Mutating a nanobody against a bacterial single Cache domain-containing protein

Target, a single Cache domain-containing protein: MKHTHGFRKLAVVLAAACLAAGAAWAQGNDDAITREQVVAIVDMAAEAIAADAPGTFVKITSSEHPFVDQQNPALYVFVYDTDVNMMAHPNKSLPGRNYKGKPDVRGKAFRDEIVSGAVANGTGWMDYAYQKPGEAGIFDKTTYYRLTKGSDGKDYVVTSGMYKSK

Starting nanobody, numbered sequentially: QVQLVESGGGLVQPGGSLRLSCAASRSISGVLGVGWYRQAPGKERESVASHTSDGTINYADSVKGRFTISRDNAKNTVYLQMNSLKPEDTAVYYCTTLEDEEGDYSWGQGTQVTVSS

Here is the predicted structure of the unmutated complex.
């Protein structure tokens, strides 16, 4: 978040509309995310969930670092259960929603495939199509997923996504 | 899950106009965005217009200046005003809503638009 200009005057700057919820997906640098960063943030979150699932879900949903990357807020973790319920997400309005059967812009129920892939294989990548809010065109995305058993004994699917290189 | 039903398609001559409507089964005031896609025979589905909740509107280059997307939240309806229609606008037009930033889309069944003399 940039504050005021150093000369202070006024410039106010602002549309405050850009602050809270938009920051997670509108303000980060989507193109700078690497596959290694995605795997690392998912692995770190999976270990935290194994140690303290409820506490970690609260931190993720509060947009706390390191579950949202400190340098690039477009890099963040979110968590499904095995019924494709959103358990934790930096957008506080999403936990509690169910995504079973919901397709991408080309008709792929990719989250169902993420959960079934996690249950079958533990980890993997899932490609899907996405229309970025505020931009023209359809983009290819991919999500890394990891199955983990939480401290509460339940299975969770820990995820983070990135845009695919062309 | 919201249900979407498009209407207003049909046969029209080049240079003509059509207004597509998309009725939603529940409130669309809370969705992250609404949009129109089209698919011509033998082609991939393409984005035509989008209107996000922050007020941003985008159009495909091929329709800029001719098409206008709008929404009436009180009527749970999305519109596409299509002016100066050309034969290359012939396609099935689909309405969509984006429920959140993780790509929860709802789709209508589509309405055919045919532009031919």

All structures and outcomes here are computed predictions, and none has been measured.

The first mutant is E102P+D104N+Y105W, all in CDR3. Binder E102 hydrogen-bonds to target Y76 and H89 and rests against F78, D104 forms a salt bridge with target K102, and Y105 lies against target V105. The predicted effect is strongly negative. The binder cannot be placed reliably, so the cause is uncertain, but proline cannot supply the glutamate's side-chain hydrogen bonds.

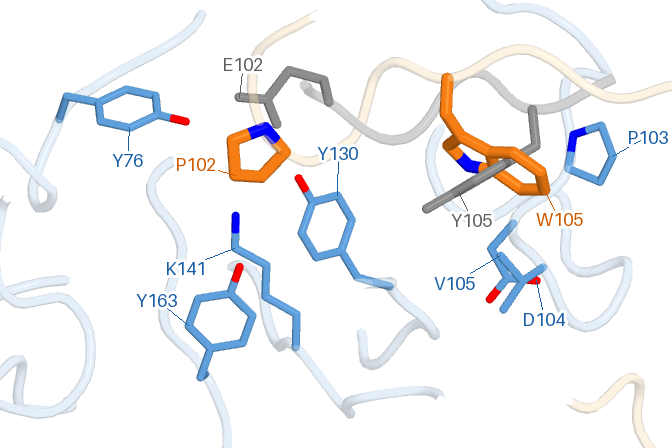
E102P and Y105W near target Y76, V105 and Y130, with old side chains gray, new ones orange and target residues blue. These views use one predicted model apiece and draw its polar contacts as dashes; a bond that most other predictions lack is treated as absent in the text.

Next is L32V+D100W+G103Q. L32 in CDR1 grazes target P133, D100 pairs with target R97 and hydrogen-bonds to Y99, and the G103 backbone bonds to target R111. This is expected to hurt badly. No dependable pose emerges, though tryptophan would necessarily forfeit the salt bridge.

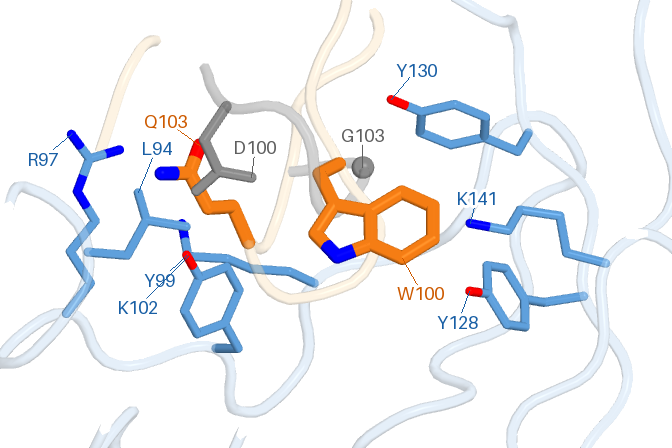
D100W and G103Q, overlaid on the parent pose, near target R97, Y99 and Y130.

E101D+G103D+D104Q changes the same loop. E101 sits against target H89 and hydrogen-bonds to N91, while G103 and D104 engage target R111 and K102. The mutant comes out far behind in the prediction, with no trustworthy binding mode. Aspartate may be too short at 101, or awkward where glycine was.

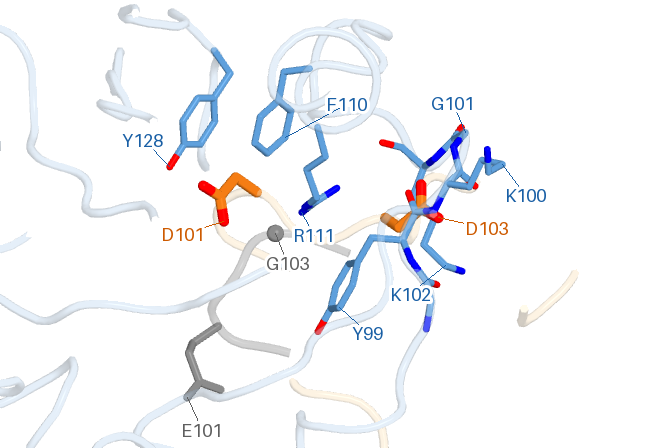
E101D and G103D, overlaid on the parent pose, near target Y99, F110 and R111.

In N58Y+G103A, the CDR2 asparagine being replaced hydrogen-bonds to the backbone of target G134, and the glycine bonds to target R111. The pair is predicted to be damaging. Y58 lies against target G134 and A136 without that hydrogen bond, and A103 keeps its backbone bond. The pose shifts, however: target R97 swaps its salt bridge from binder D100 to E99 and ends up near the like-charged binder R26. Either mutation could drive the movement.

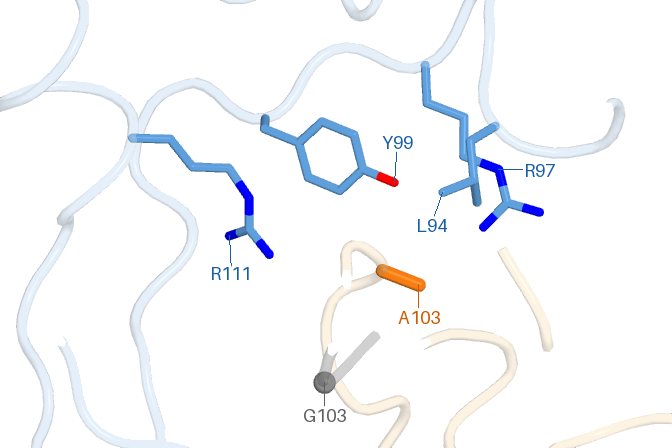
G103A, with the parent overlaid on the new pose, near target R97, Y99 and R111.

E102D+D104L shortens the glutamate that reaches target Y76, F78 and H89 and removes the acid paired with target K102. The predicted effect is negative. D102 instead hydrogen-bonds to target Y80, touches M86 and Y99, and forms a salt bridge with R111. L104 keeps nonpolar contact with target Y99 and K102. Perhaps the shorter acid's new partners do not make up for the old ones, but the lost bridge at 104 could also matter.

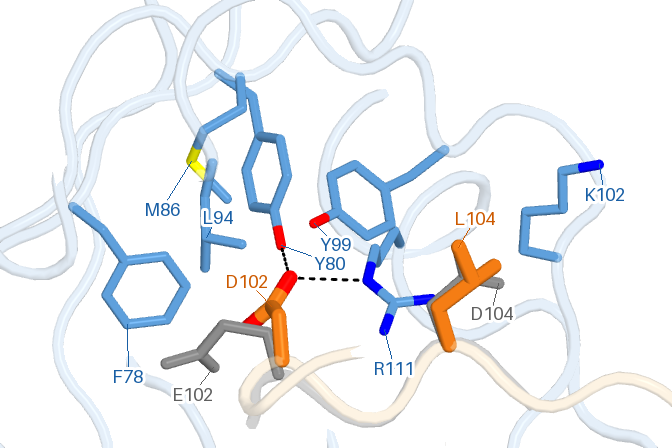
E102D and D104L near target F78, Y80, Y99, K102 and R111.

D100E+E101L+Y105A alters the residues that hydrogen-bond to target Y99, N91 and the Q131 backbone, respectively. It is expected to hurt a great deal. The complex is too uncertain to read, but only position 100 keeps its chemistry, as 101 loses its polar tip and 105 its ring.

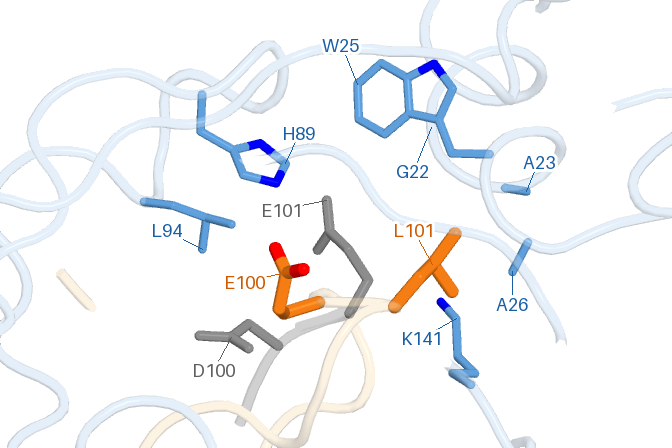
E101L and D100E near target W25, H89 and L94.

With E99D+E102T, the parent contacts at stake are the E99 backbone bond to target R97 and the E102 bonds to target Y76 and H89. The prediction puts this mutant far behind and offers no reliable placement. Aspartate could in principle keep a backbone bond, so I suspect the short, neutral threonine more.

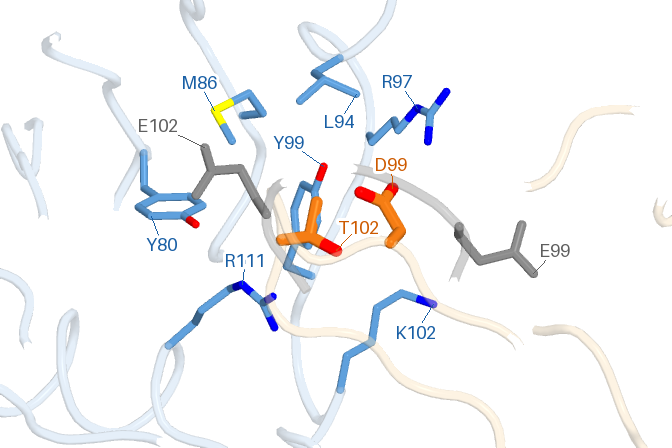
E102T and E99D, overlaid on the parent pose, near target Y80, R97 and R111.

G103Y+Y105S replaces the glycine bonded to target R111 and the tyrosine covering target V105. This is predicted to be severely damaging. There is no credible pose to inspect; added bulk at 103 and lost bulk at 105 are both plausible causes.

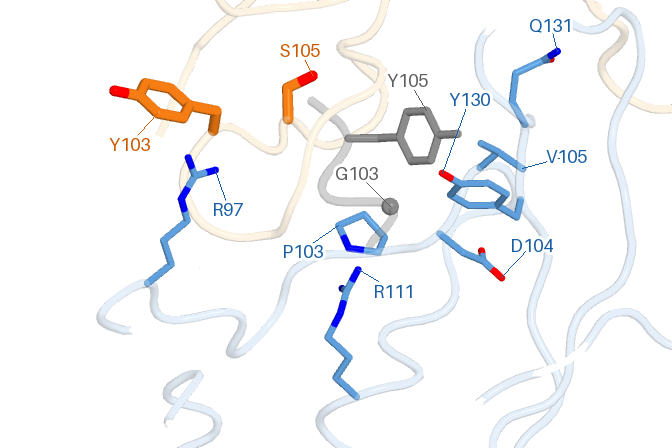
G103Y and Y105S, overlaid on the parent pose, near target V105, R111 and Q131.

L32R+G103I pairs a change at the marginal contact with target P133 with another at the glycine beside target R111. The predicted effect is strongly negative, and the binder again has no well-defined position. A branched side chain may not suit the loop geometry that glycine allows, although the arginine cannot be excluded.

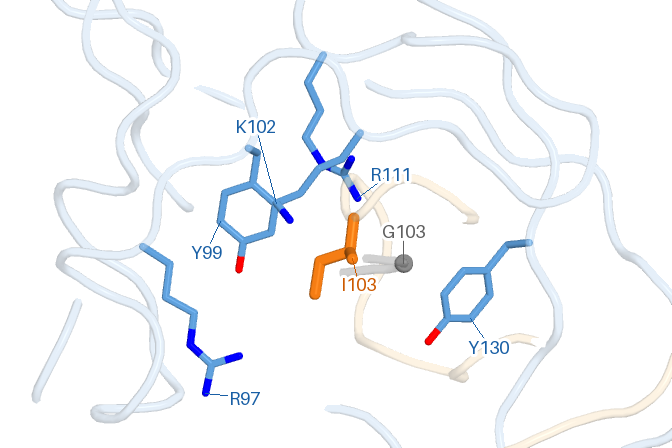
G103I, overlaid on the parent pose, near target Y99, R111 and Y130.

G30S+T56K+D104L spans all three CDRs. G30 has no consistent target contact, T56 touches target G134, and D104 lies against target Y99 and K102, salt-bridging the latter. This mutant comes out ahead in the prediction and becomes the parent sequence. S30 still has no steady partner, K56 stays against G134, and L104 keeps both neighbors without the charge pair. Leucine plausibly suits a surface made of a tyrosine ring and a lysine's hydrocarbon stem, though the credit cannot be divided. Its presence here also makes E102D the likelier problem in E102D+D104L.

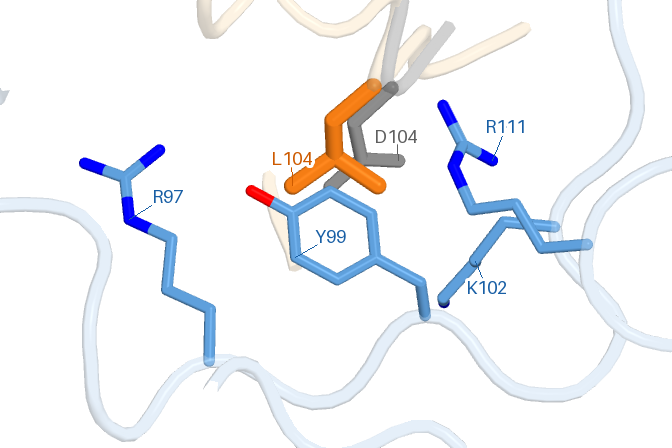
D104L near target R97, Y99, K102 and R111.

On the new parent sequence, D100F+E101V replaces the acids that engage target R97, Y99 and N91. It is expected to hurt severely. No convincing complex is modelled, which fits the idea that hydrophobic side chains cannot stand in for these polar interactions.

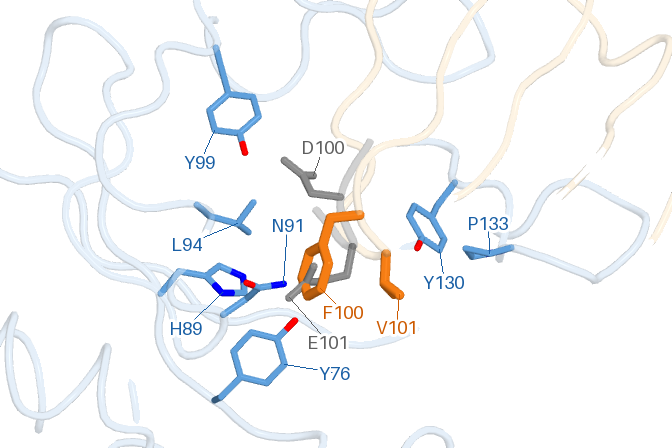
E101V and D100F near target H89, N91, L94 and Y99.

L32I+T52S makes two conservative changes. In this parent, L32 has no stable target contact and T52 rests on target P133. The pair is predicted to be advantageous, and both mutations are carried into the parent sequence. I32 just brushes P133, and S52 keeps its contact there. Binder L98 gains contact with target Y130, while the E101 backbone loses its bond to that residue. The smaller serine may let the target loop settle more comfortably, but the contacts do not clearly explain the gain.

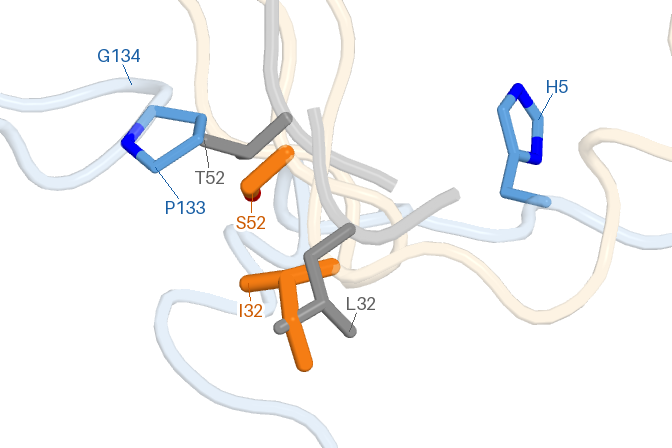
T52S and L32I near target P133 and G134.

Next comes N58S+G103P+L104A. N58 now lies along target G134, E135 and A136, G103 bonds to target R111, and L104 rests on target Y99 and K102. The predicted effect is negative. S58 hydrogen-bonds to the backbone of that three-residue stretch, P103 keeps the R111 bond and adds target F110, Y128 and Y130, and A104 retains both neighbors. However, binder D100 loses its close packing with target Y99, and E101 leaves target W25. A stiffer loop or a smaller side chain at 104 may cost more than the new contacts return.

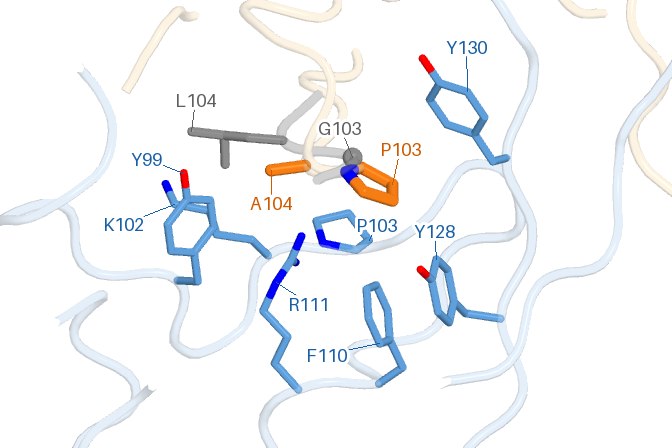
G103P and L104A near target Y99, K102, F110, Y128 and Y130.

I32L+K56T+L104D restores three starting residues. I32 grazes target P133, K56 touches target G134 and in this parent forms a salt bridge with E135, and L104 lies on target Y99 and K102. The mutant comes out behind in the prediction. L32 makes the same faint contact, T56 cannot pair with E135, and D104 regains its bridge to K102. That restored bridge is not enough, which supports keeping the parent's three residues as a group without showing which matters most.

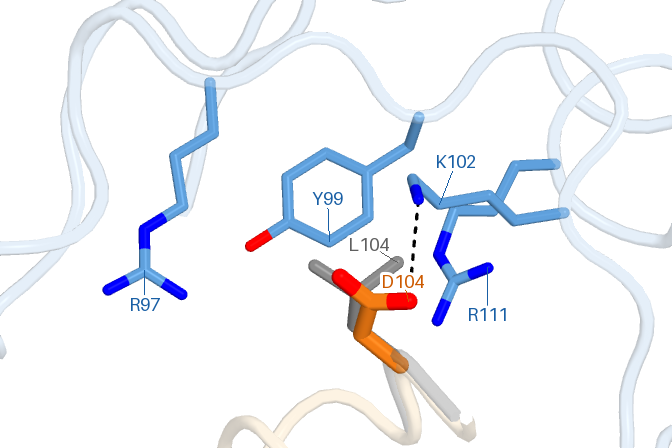
L104D near target R97, Y99, K102 and R111.

In E101D+L104T, the outgoing glutamate touches target W25, H89 and N91, and the leucine touches target Y99 and K102. This is expected to hurt. D101 gives up those partners and makes only a backbone bond to target K141, while T104 keeps just Y99. Neighboring binder D100 also loses its hold on target R97 and Y99, with binder E99 taking over the salt bridge. The shorter side chains seem to unsettle the wider CDR3 network.

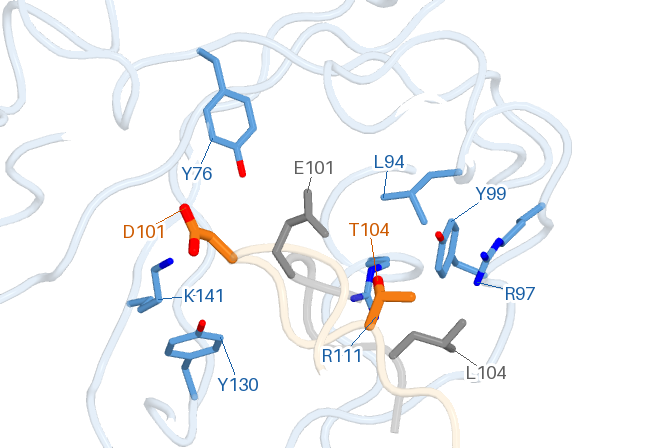
E101D and L104T near target Y76, R97, Y99 and K141.

S52T+D54F+K56N is confined to CDR2. S52 sits on target P133, D54 skims target L14, and K56 pairs with target E135. The combination is predicted to be highly damaging. T52 only grazes target G134, F54 finds no steady partner, and N56 keeps G134 but loses the salt bridge. Binder S50 also loses its contacts with P133 and the G134 backbone. Threonine occupied position 52 in earlier parents, so the unpartnered phenylalanine and the lost charge pair look more suspicious.

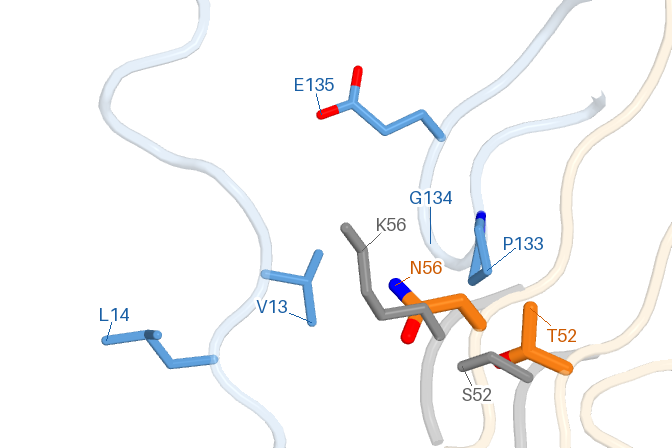
K56N and S52T near target L14, P133, G134 and E135.

S52I+D54T+E101V replaces the serine on target P133, the aspartate near target L14 and the glutamate bonded to target N91. The predicted effect is strongly negative. I52 touches P133 and G134, and T54 has no steady contact. V101 keeps target W25 and gains a backbone bond to Y130, but loses H89 and N91. Binder S50 again loses its grip on the target loop, so disturbance of CDR2 and lost polarity in CDR3 may both contribute.

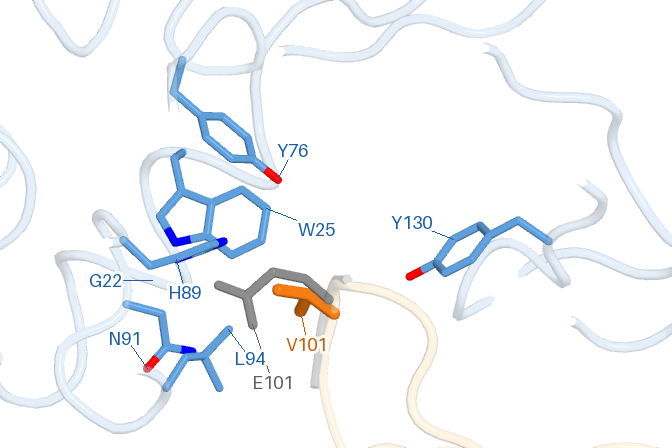
E101V near target W25, H89, N91 and Y130.

The best design overall is the parent sequence carrying G30S+L32I+T52S+T56K+D104L. It comes out far ahead of the start in the prediction, with moderate confidence in the modelled interface.

Final nanobody: QVQLVESGGGLVQPGGSLRLSCAASRSISSVIGVGWYRQAPGKERESVASHSSDGKINYADSVKGRFTISRDNAKNTVYLQMNSLKPEDTAVYYCTTLEDEEGLYSWGQGTQVTVSS

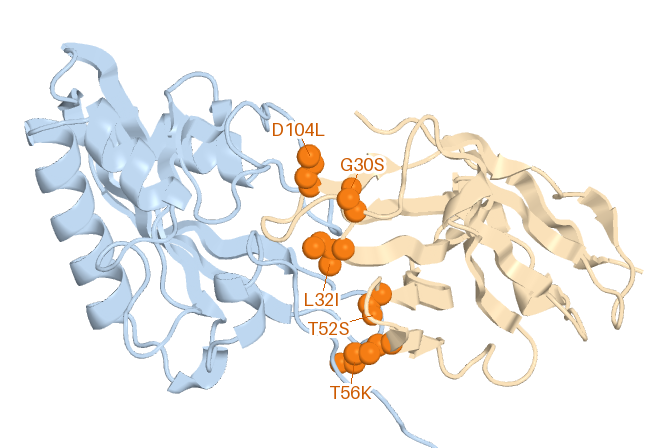
The final complex, with the target pale blue, the binder pale orange and side chains that differ from the start shown as orange spheres.

The predictions favor a binder that preserves the acidic core of CDR3: D100 for target R97 and Y99, E101 for target H89 and N91, and E102 for target Y76, F78 and H89. Length seems to matter as well as charge, since mutants exchanging aspartate and glutamate here all fall behind. They also favor glycine at 103, with its backbone bonded to target R111, leucine at 104 against target Y99 and K102, and tyrosine at 105 on target V105.

Along the target's P133 to A136 loop, the preferred binder has small serines at 50 and 52, a lysine at 56 that can reach E135, and asparagine at 58. The changes to avoid are hydrophobic or shortened replacements for the CDR3 acids, bulk at 103, and CDR2 changes that pull S50 off the target loop. Every mutant combines several mutations, so these preferences are inferred from patterns across combinations.